# Designing a minibinder for a Piscirickettsiaceae carrier domain

The target is a carrier domain-containing protein from Piscirickettsiaceae.

Target sequence: MTQSAQTLTDIEAALIECIQDSAGQQGTLTSTSNFVQSGLLDSFAILSLIMQLEQQFAIKFTIDELANTELQTVSGMAQAIADKLAQNASN

Starting minibinder sequence: SLRRLVRRLERIVAREIERDPRIREVRILVVGDEVVAGLRAPGRPPYAIGLFRRNGRLIERRKDEDGRVEEREIPDN

A model of the two together, with the target as the first chain:
């Protein structure tokens, strides 16, 4: 286990907390569920989640990234955040 | 088309910023057939504006900082 694995776990936990706060209910959210297409969050809630993540992690998503269905899962989005954070740290 | 909705939403967002120059964060997304914008001034919750078509009519949805949502039809020009 490296520092990246612990960082990824922390990012996934933060993401799950944000989604649950936005949904206001304990759905069947798993790390592989597509939280965009599942209907768990409406379009405004998805928007708020993205803005919160960008602020919390000091990162930016592109429109193409947000349209990518592979990034619309907890695990996929957490990995994308971790990759962006790793690139920032290597500078 | 979605391009027309995006352009219309961009004009609406520009007007929001003109009315409140404290707004520093703006994000625009396409979700299905709706285009949505989030707007935030520092230290405040974001609010949102969405545009979509229903039966050929242009509908604007707004979610205020308190989470209240309202819809209205707006001119398609």
């Amino acid at each position: 286990m490296t520092q990246s694995a612990q960082t990824l776990t922390d990012i996934e936990a933060a993401l799950i907390e944000c989604i649950q706060d936005s949904a206001g209910q304990q759905g069947t959210l798993t790390s592989t569920s597509n939280f965009v297409q599942s209907g768990l969050l409406d379009s405004f809630a998805i928007l708020s989640l993205i803005m919160q993540l960008e602020q919390q992690f000091a990162i930016k998503f592109t429109i193409d990234e947000l349209a990518n269905t592979e990034l619309q899962t907890v695990s996929g989005m957490a990995q994308a955040i971790a990759d962006k954070l790793a690139q920032n740290a290597s500078n | 088309s979605l391009r027309r909705l995006v352009r219309r939403l961009e004009r609406i967002v520009a007007r929001e910023i003109e009315r409140d120059p404290r707004i520093r964060e703006v994000r625009i997304l396409v979700v299905g057939d709706e285009v949505v914008a989030g707007l935030r001034a520092p230290g405040r919750p974001p609010y949102a504006i969405g545009l979509f078509r229903r039966n050929g009519r242009l509908i604007e949805r707004r979610k205020d900082e308190d989470g209240r949502v309202e819809e209205r039809e707006i001119p398609d020009n």

All structures and outcomes described here come from computational predictions of the binding interface, not from measurements.

## Variant 1: positions 25 and 61

The binder's glutamate 25 is mutated to valine, and arginine 61 to glutamate. Glu25 only grazes the target's Met51, while Arg61 hydrogen bonds to target Ser43 and lies against Phe44.

The variant ranks far worse than the starting design and cannot be placed reliably on the target. Charge reversal near target Asp42 is a plausible cause, though the two mutations cannot be separated. The starting sequence remains the working design.

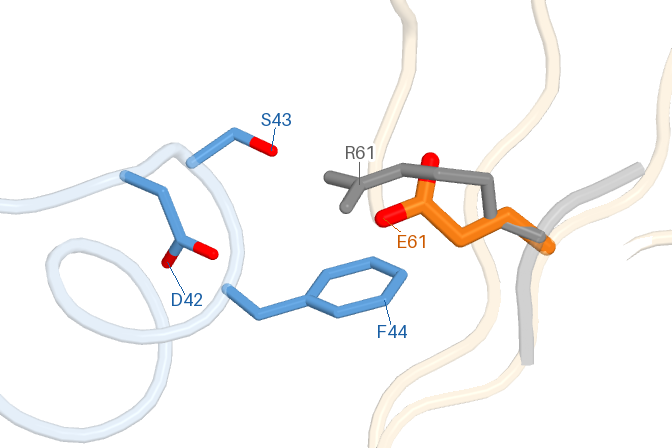
Arginine 61 to glutamate, overlaid on the earlier pose near target Asp42, Ser43 and Phe44, with the old side chain gray, the new one orange and target residues blue. Only one of the repeated predictions is pictured each time, with dashes for its possible hydrogen bonds; only those that persist from model to model count as bonds in the text.

## Variant 2: positions 29 and 34

Leucine 29 changes to phenylalanine, and glutamate 34 to histidine. On the binder's first strand, Leu29 contacts target Leu47 and Leu66. On the second, Glu34 hydrogen bonds to target Ser43.

This variant is expected to be a much weaker binder, and both mutations are discarded. No dependable pose emerges. The phenylalanine ring may crowd the interface, or histidine may replace the carboxylate poorly.

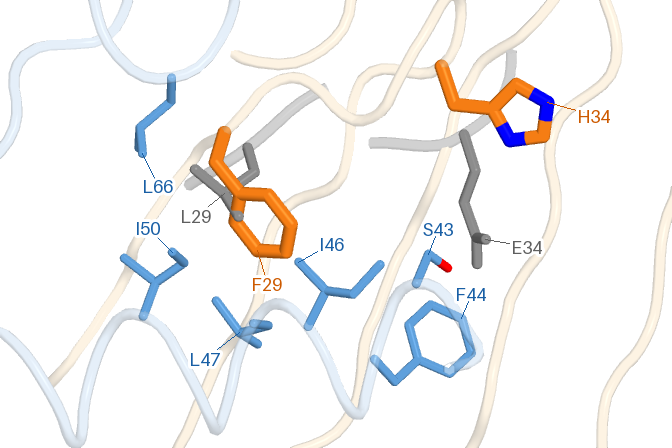
Leucine 29 to phenylalanine and glutamate 34 to histidine, with target Ser43, Phe44, Leu47 and Leu66.

## Variant 3: position 48

Alanine 48, which touches target Phe44 from the binder's third strand, is mutated to tryptophan.

The ranking is essentially unchanged, so the working design keeps alanine. Trp48 reaches beyond Phe44 to target Leu47, Ser48 and Met51. There is evidently room for a large ring, but the contacts do not explain why the extra coverage brings no gain.

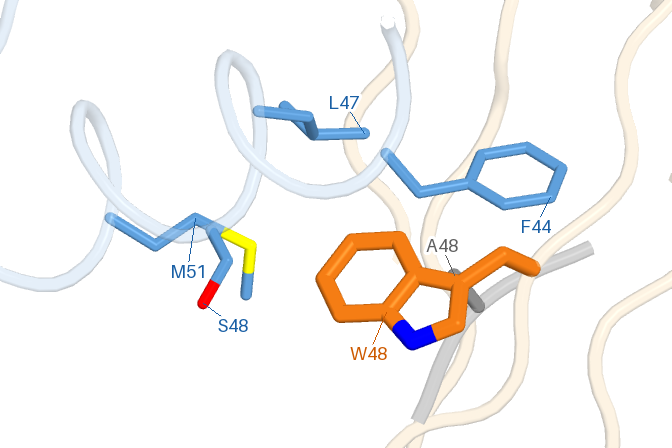
Alanine 48 to tryptophan, beside target Phe44, Leu47, Ser48 and Met51.

## Variant 4: position 28

On the first strand, isoleucine 28 becomes tryptophan. The isoleucine makes only marginal contact with Ile63 in a target loop.

The variant ranks worse and is set aside. Its placement on the target is uncertain, but the bulky indole may disturb either the binder's own packing or the strand's approach to that loop.

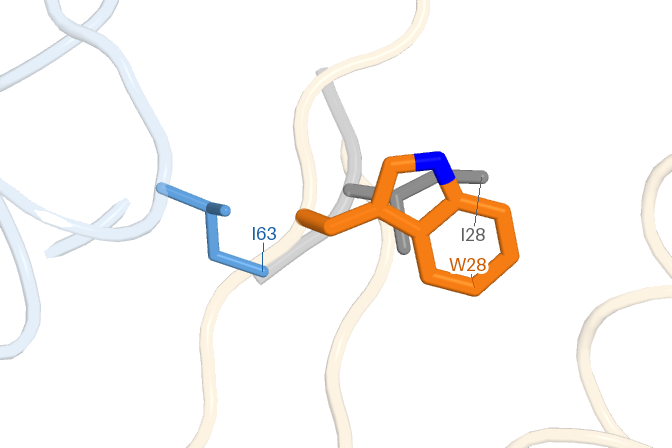
Isoleucine 28 to tryptophan, near target Ile63.

## Variant 5: position 48

Alanine 48, with its methyl group against target Phe44, now changes to phenylalanine.

The result is expected to be a stronger binder and becomes the working design. Phe48 contacts target Phe44, Leu47 and Ser48. Elsewhere, binder Arg40 settles against target Met51, and binder Glu25 comes close to the like-charged target Glu54. The ring probably helps by covering exposed hydrophobic surface. Since tryptophan gave no gain in the same setting, fit seems to matter as well as size.

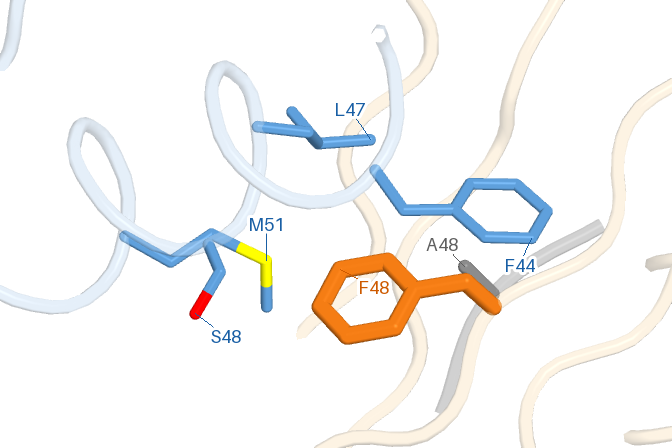
Alanine 48 to phenylalanine, beside target Phe44, Leu47, Ser48 and Met51.

## Variant 6: positions 31 and 48

Valine 31 is mutated to isoleucine, and phenylalanine 48 to tryptophan. Val31, on the first strand, rests against target Ser43, and Phe48 covers target Phe44, Leu47 and Ser48.

The pair ranks better, and both mutations enter the working design. Ile31 contacts target Ile46 and Leu47, more natural partners for a hydrocarbon side chain, while Trp48 extends to Met51. Binder Val6 and Ile28 now lie against target Ile63, and binder Arg27 against Leu47. Binder Glu25 moves away from target Met51 and Glu54, and binder Leu29 leaves Leu66.

Better hydrophobic packing and less charge repulsion may both contribute, but neither mutation can be credited alone.

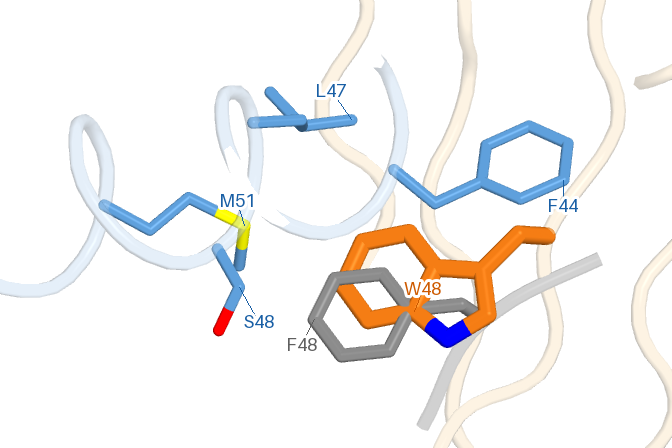
Phenylalanine 48 to tryptophan, beside target Phe44, Leu47, Ser48 and Met51.

## Variant 7: position 61

Arginine 61, on the fourth strand, becomes tyrosine. In the working design, this arginine forms a salt bridge with target Asp42, hydrogen bonds to Ser43 and leans on Phe44.

A much weaker binder is expected, so arginine stays. The prediction finds no convincing arrangement of the complex. Tyrosine can pack and form hydrogen bonds, but it lacks the positive charge and flexible reach that probably suit this site.

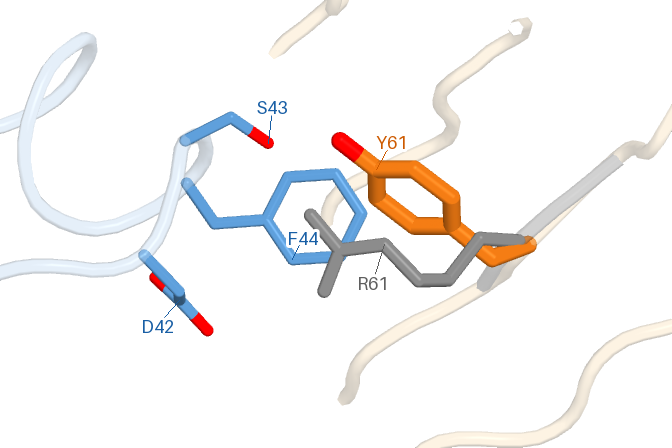
Arginine 61 to tyrosine, overlaid on the earlier pose near target Asp42, Ser43 and Phe44.

## Variant 8: positions 6 and 63

Valine 6 changes to tyrosine, and lysine 63 to valine. From the binder's helix, Val6 touches target Ile63. From its fourth strand, Lys63 lies against target Phe44.

The variant ranks far worse, with no trustworthy pose, and is dropped. Tyrosine may be too large for the space by the target loop, or valine too short to reach Phe44.

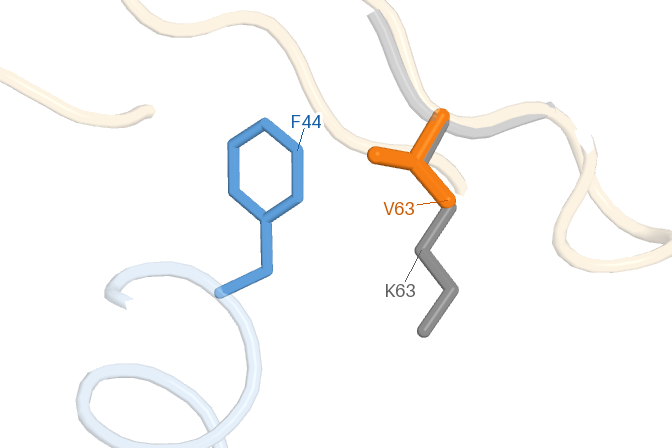
Lysine 63 to valine, overlaid on the earlier pose near target Phe44.

## Variant 9: position 63

Lysine 63, the binder residue resting on target Phe44, is mutated to glutamate.

This too is expected to be a much weaker binder, and lysine is retained. The complex has no reliable geometry. Lysine offers an aromatic ring both a long hydrocarbon chain and a positive charge. Glutamate, like valine, is shorter and lacks that charge, and it may also be repelled by this acidic target.

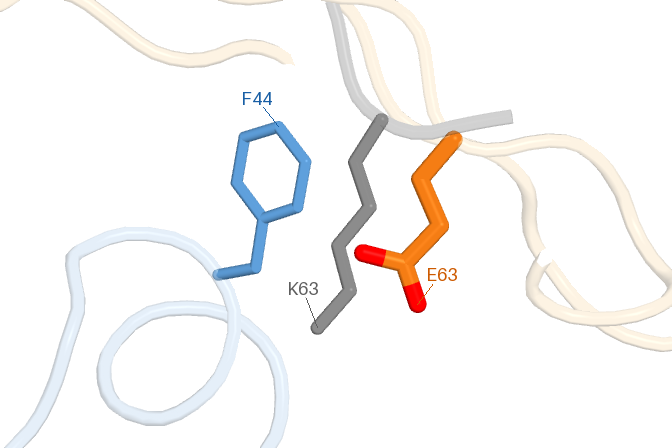
Lysine 63 to glutamate, near target Phe44.

## Variant 10: position 36

The binder's valine 36 becomes leucine. It sits on the second strand, against target Phe44 and Leu47.

Although the change is conservative, the variant ranks far worse and is not kept. No clear binding position is predicted. Leucine is longer and branches farther from the backbone, so it may overfill a snug space. It also favors strands less than valine does.

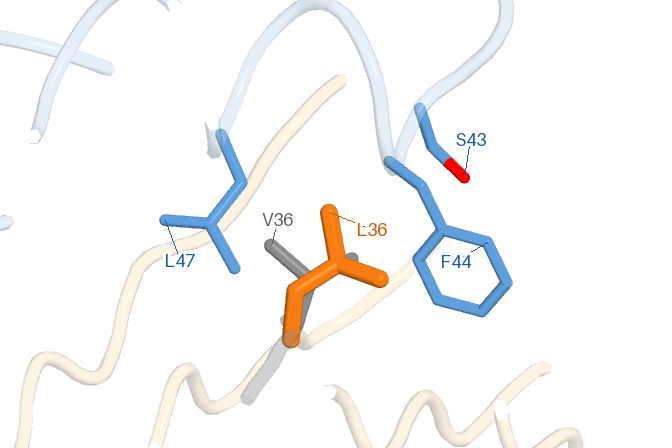
Valine 36 to leucine, with target Ser43, Phe44 and Leu47.

## Variant 11: position 34

Glutamate 34, the binder's hydrogen bond partner for target Ser43 on the second strand, changes to isoleucine.

The variant is expected to be a far weaker binder, leaving the working design as it is. Its pose is unresolved, but an isoleucine side chain cannot accept a hydrogen bond. Together with the histidine in variant 2, this suggests that the site favors the carboxylate.

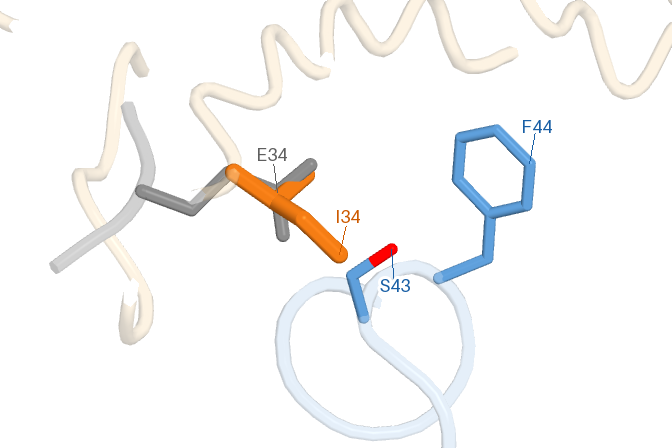
Glutamate 34 to isoleucine, near target Ser43 and Phe44.

## Variant 12: position 10

In the binder's helix, glutamate 10 is mutated to arginine. The glutamate just brushes target Ile63.

The variant ranks about level with the working design and is not adopted. Arg10 makes the same glancing contact, and binder Arg27 loses touch with target Leu47. The position is probably too peripheral for its charge to matter much.

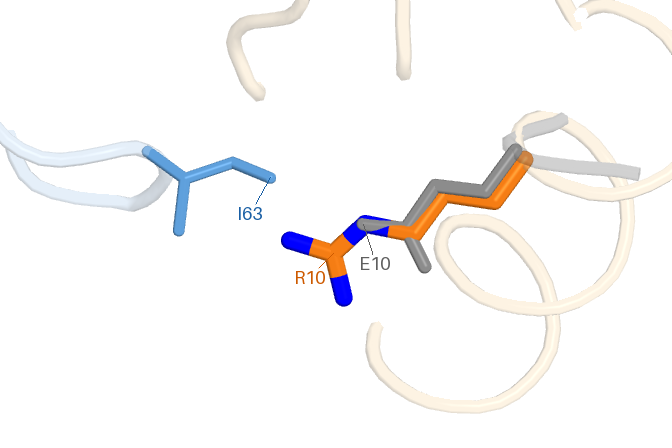
Glutamate 10 to arginine, near target Ile63.

## Variant 13: positions 48, 50 and 61

Tryptophan 48 changes to glutamine, glycine 50 to alanine, and arginine 61 to tyrosine. Trp48 covers target Phe44, Leu47, Ser48 and Met51. Gly50, on the same strand, skims Phe44, and Arg61 engages target Asp42, Ser43 and Phe44.

The combination ranks far worse, yields no credible pose and is rejected. Tyr61 alone caused a large drop in variant 7, so little can be concluded about the other two mutations.

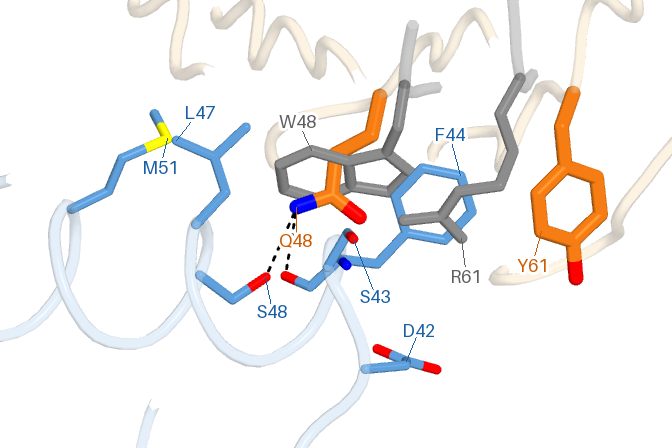
Tryptophan 48 to glutamine and arginine 61 to tyrosine, with target Asp42, Ser43, Phe44, Leu47, Ser48 and Met51.

## Variant 14: position 32

Glycine 32, in a binder loop, becomes asparagine. Its backbone hydrogen bonds to that of target Leu66.

The ranking hardly moves, and glycine stays. Asn32 hydrogen bonds to the backbone of target Val36 instead, so the loss of one bond is probably offset by the gain of another.

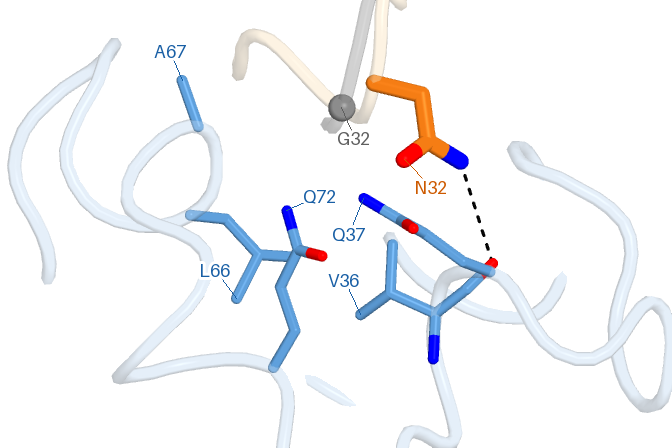
Glycine 32 to asparagine, with target Val36, Gln37, Leu66, Ala67 and Gln72.

## Variant 15: position 29

Leucine 29 is mutated to valine. In the working design, this leucine nestles among target Leu47, Ile50 and Ile63.

The shorter side chain is expected to make a much weaker binder, so leucine remains. Val29 touches target Leu47 and Leu66 but misses Ile50 and Ile63. Binder Val6 and Ile28 also lose contact with target Ile63, and binder Val30 loses its backbone hydrogen bond to it. Leucine's fit in this hydrophobic pocket appears to hold the first strand against the target loop.

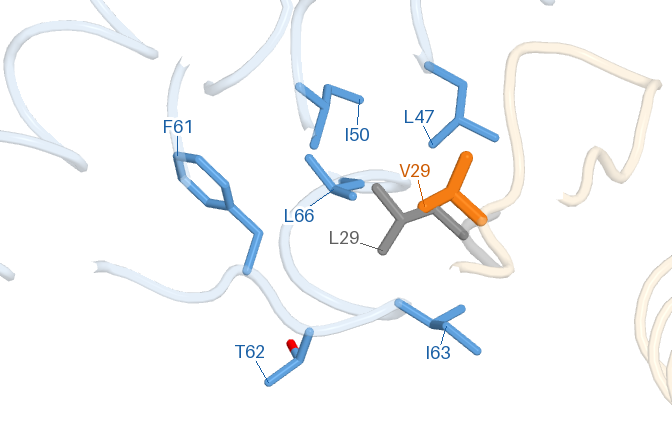
Leucine 29 to valine, among target Leu47, Ile50, Phe61, Ile63 and Leu66.

## Variant 16: positions 35, 38 and 48

Valine 35 changes to alanine, glycine 38 to asparagine, and tryptophan 48 to phenylalanine. On the second strand, Val35 has no consistent target contact and Gly38 only grazes target Leu47. Trp48 spans target Phe44, Leu47, Ser48 and Met51.

This variant ranks better and becomes the working design. Asn38 lies against target Leu47 and Met51, Phe48 keeps to Phe44 and Leu47, and Ala35 stays out of the interface. Binder Ile31 exchanges target Leu47 for Leu66, and binder Arg27 also leaves Leu47. Asparagine and the smaller ring may share the surface more comfortably, although no single mutation is shown to be responsible.

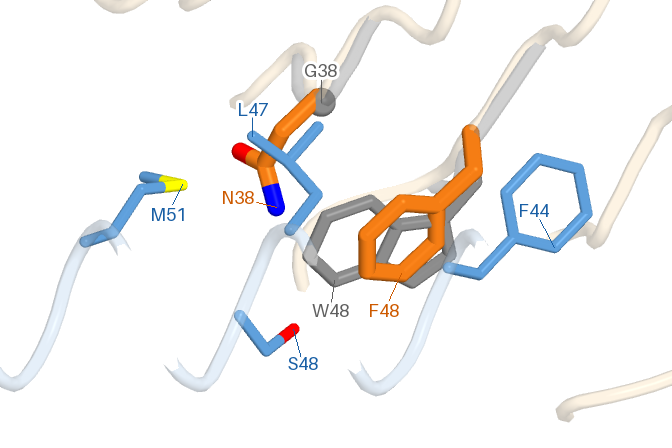
Tryptophan 48 to phenylalanine and glycine 38 to asparagine, beside target Phe44, Leu47, Ser48 and Met51.

## The final design

The best design overall is variant 16: SLRRLVRRLERIVAREIERDPRIREVRILVIGDEAVANLRAPGRPPYFIGLFRRNGRLIERRKDEDGRVEEREIPDN

It differs from the start by valine 31 to isoleucine, valine 35 to alanine, glycine 38 to asparagine and alanine 48 to phenylalanine. It ranks far better than the starting design, and its interface is predicted with confidence.

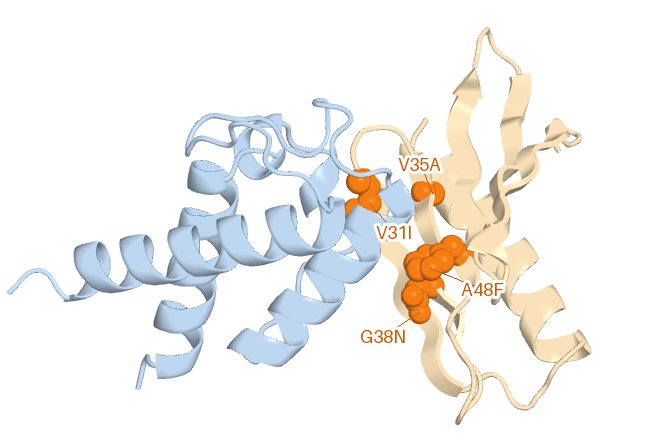
The final complex, with the target pale blue, the binder pale orange and side chains that differ from the start as orange spheres.

## What this target wants from a binder

The predictions favor closely fitted, mostly hydrophobic side chains over the target helix bearing Phe44, Leu47, Ile50 and Met51. On the binder, that means leucine at 29, valine at 36 and an aromatic ring at 48, with Ile31 and Asn38 present in the best combination. Backbone hydrogen bonds from binder Val30 and Gly32 to target Ile63 and Leu66 secure the edge of the sheet.

Around this core, the predictions favor keeping the binder's charged residues: Arg61 for target Asp42 and Ser43, Glu34 for Ser43, and Lys63 against Phe44. Binder Arg27, never varied, pairs with target Glu54 and the backbone of Phe61.

The changes to avoid are shortening binder Leu29, lengthening Val36, placing tryptophan at 28, and removing or reversing the charges at 34, 61 and 63. Positions 10 and 32 tolerate the substitutions tried, but with no predicted gain.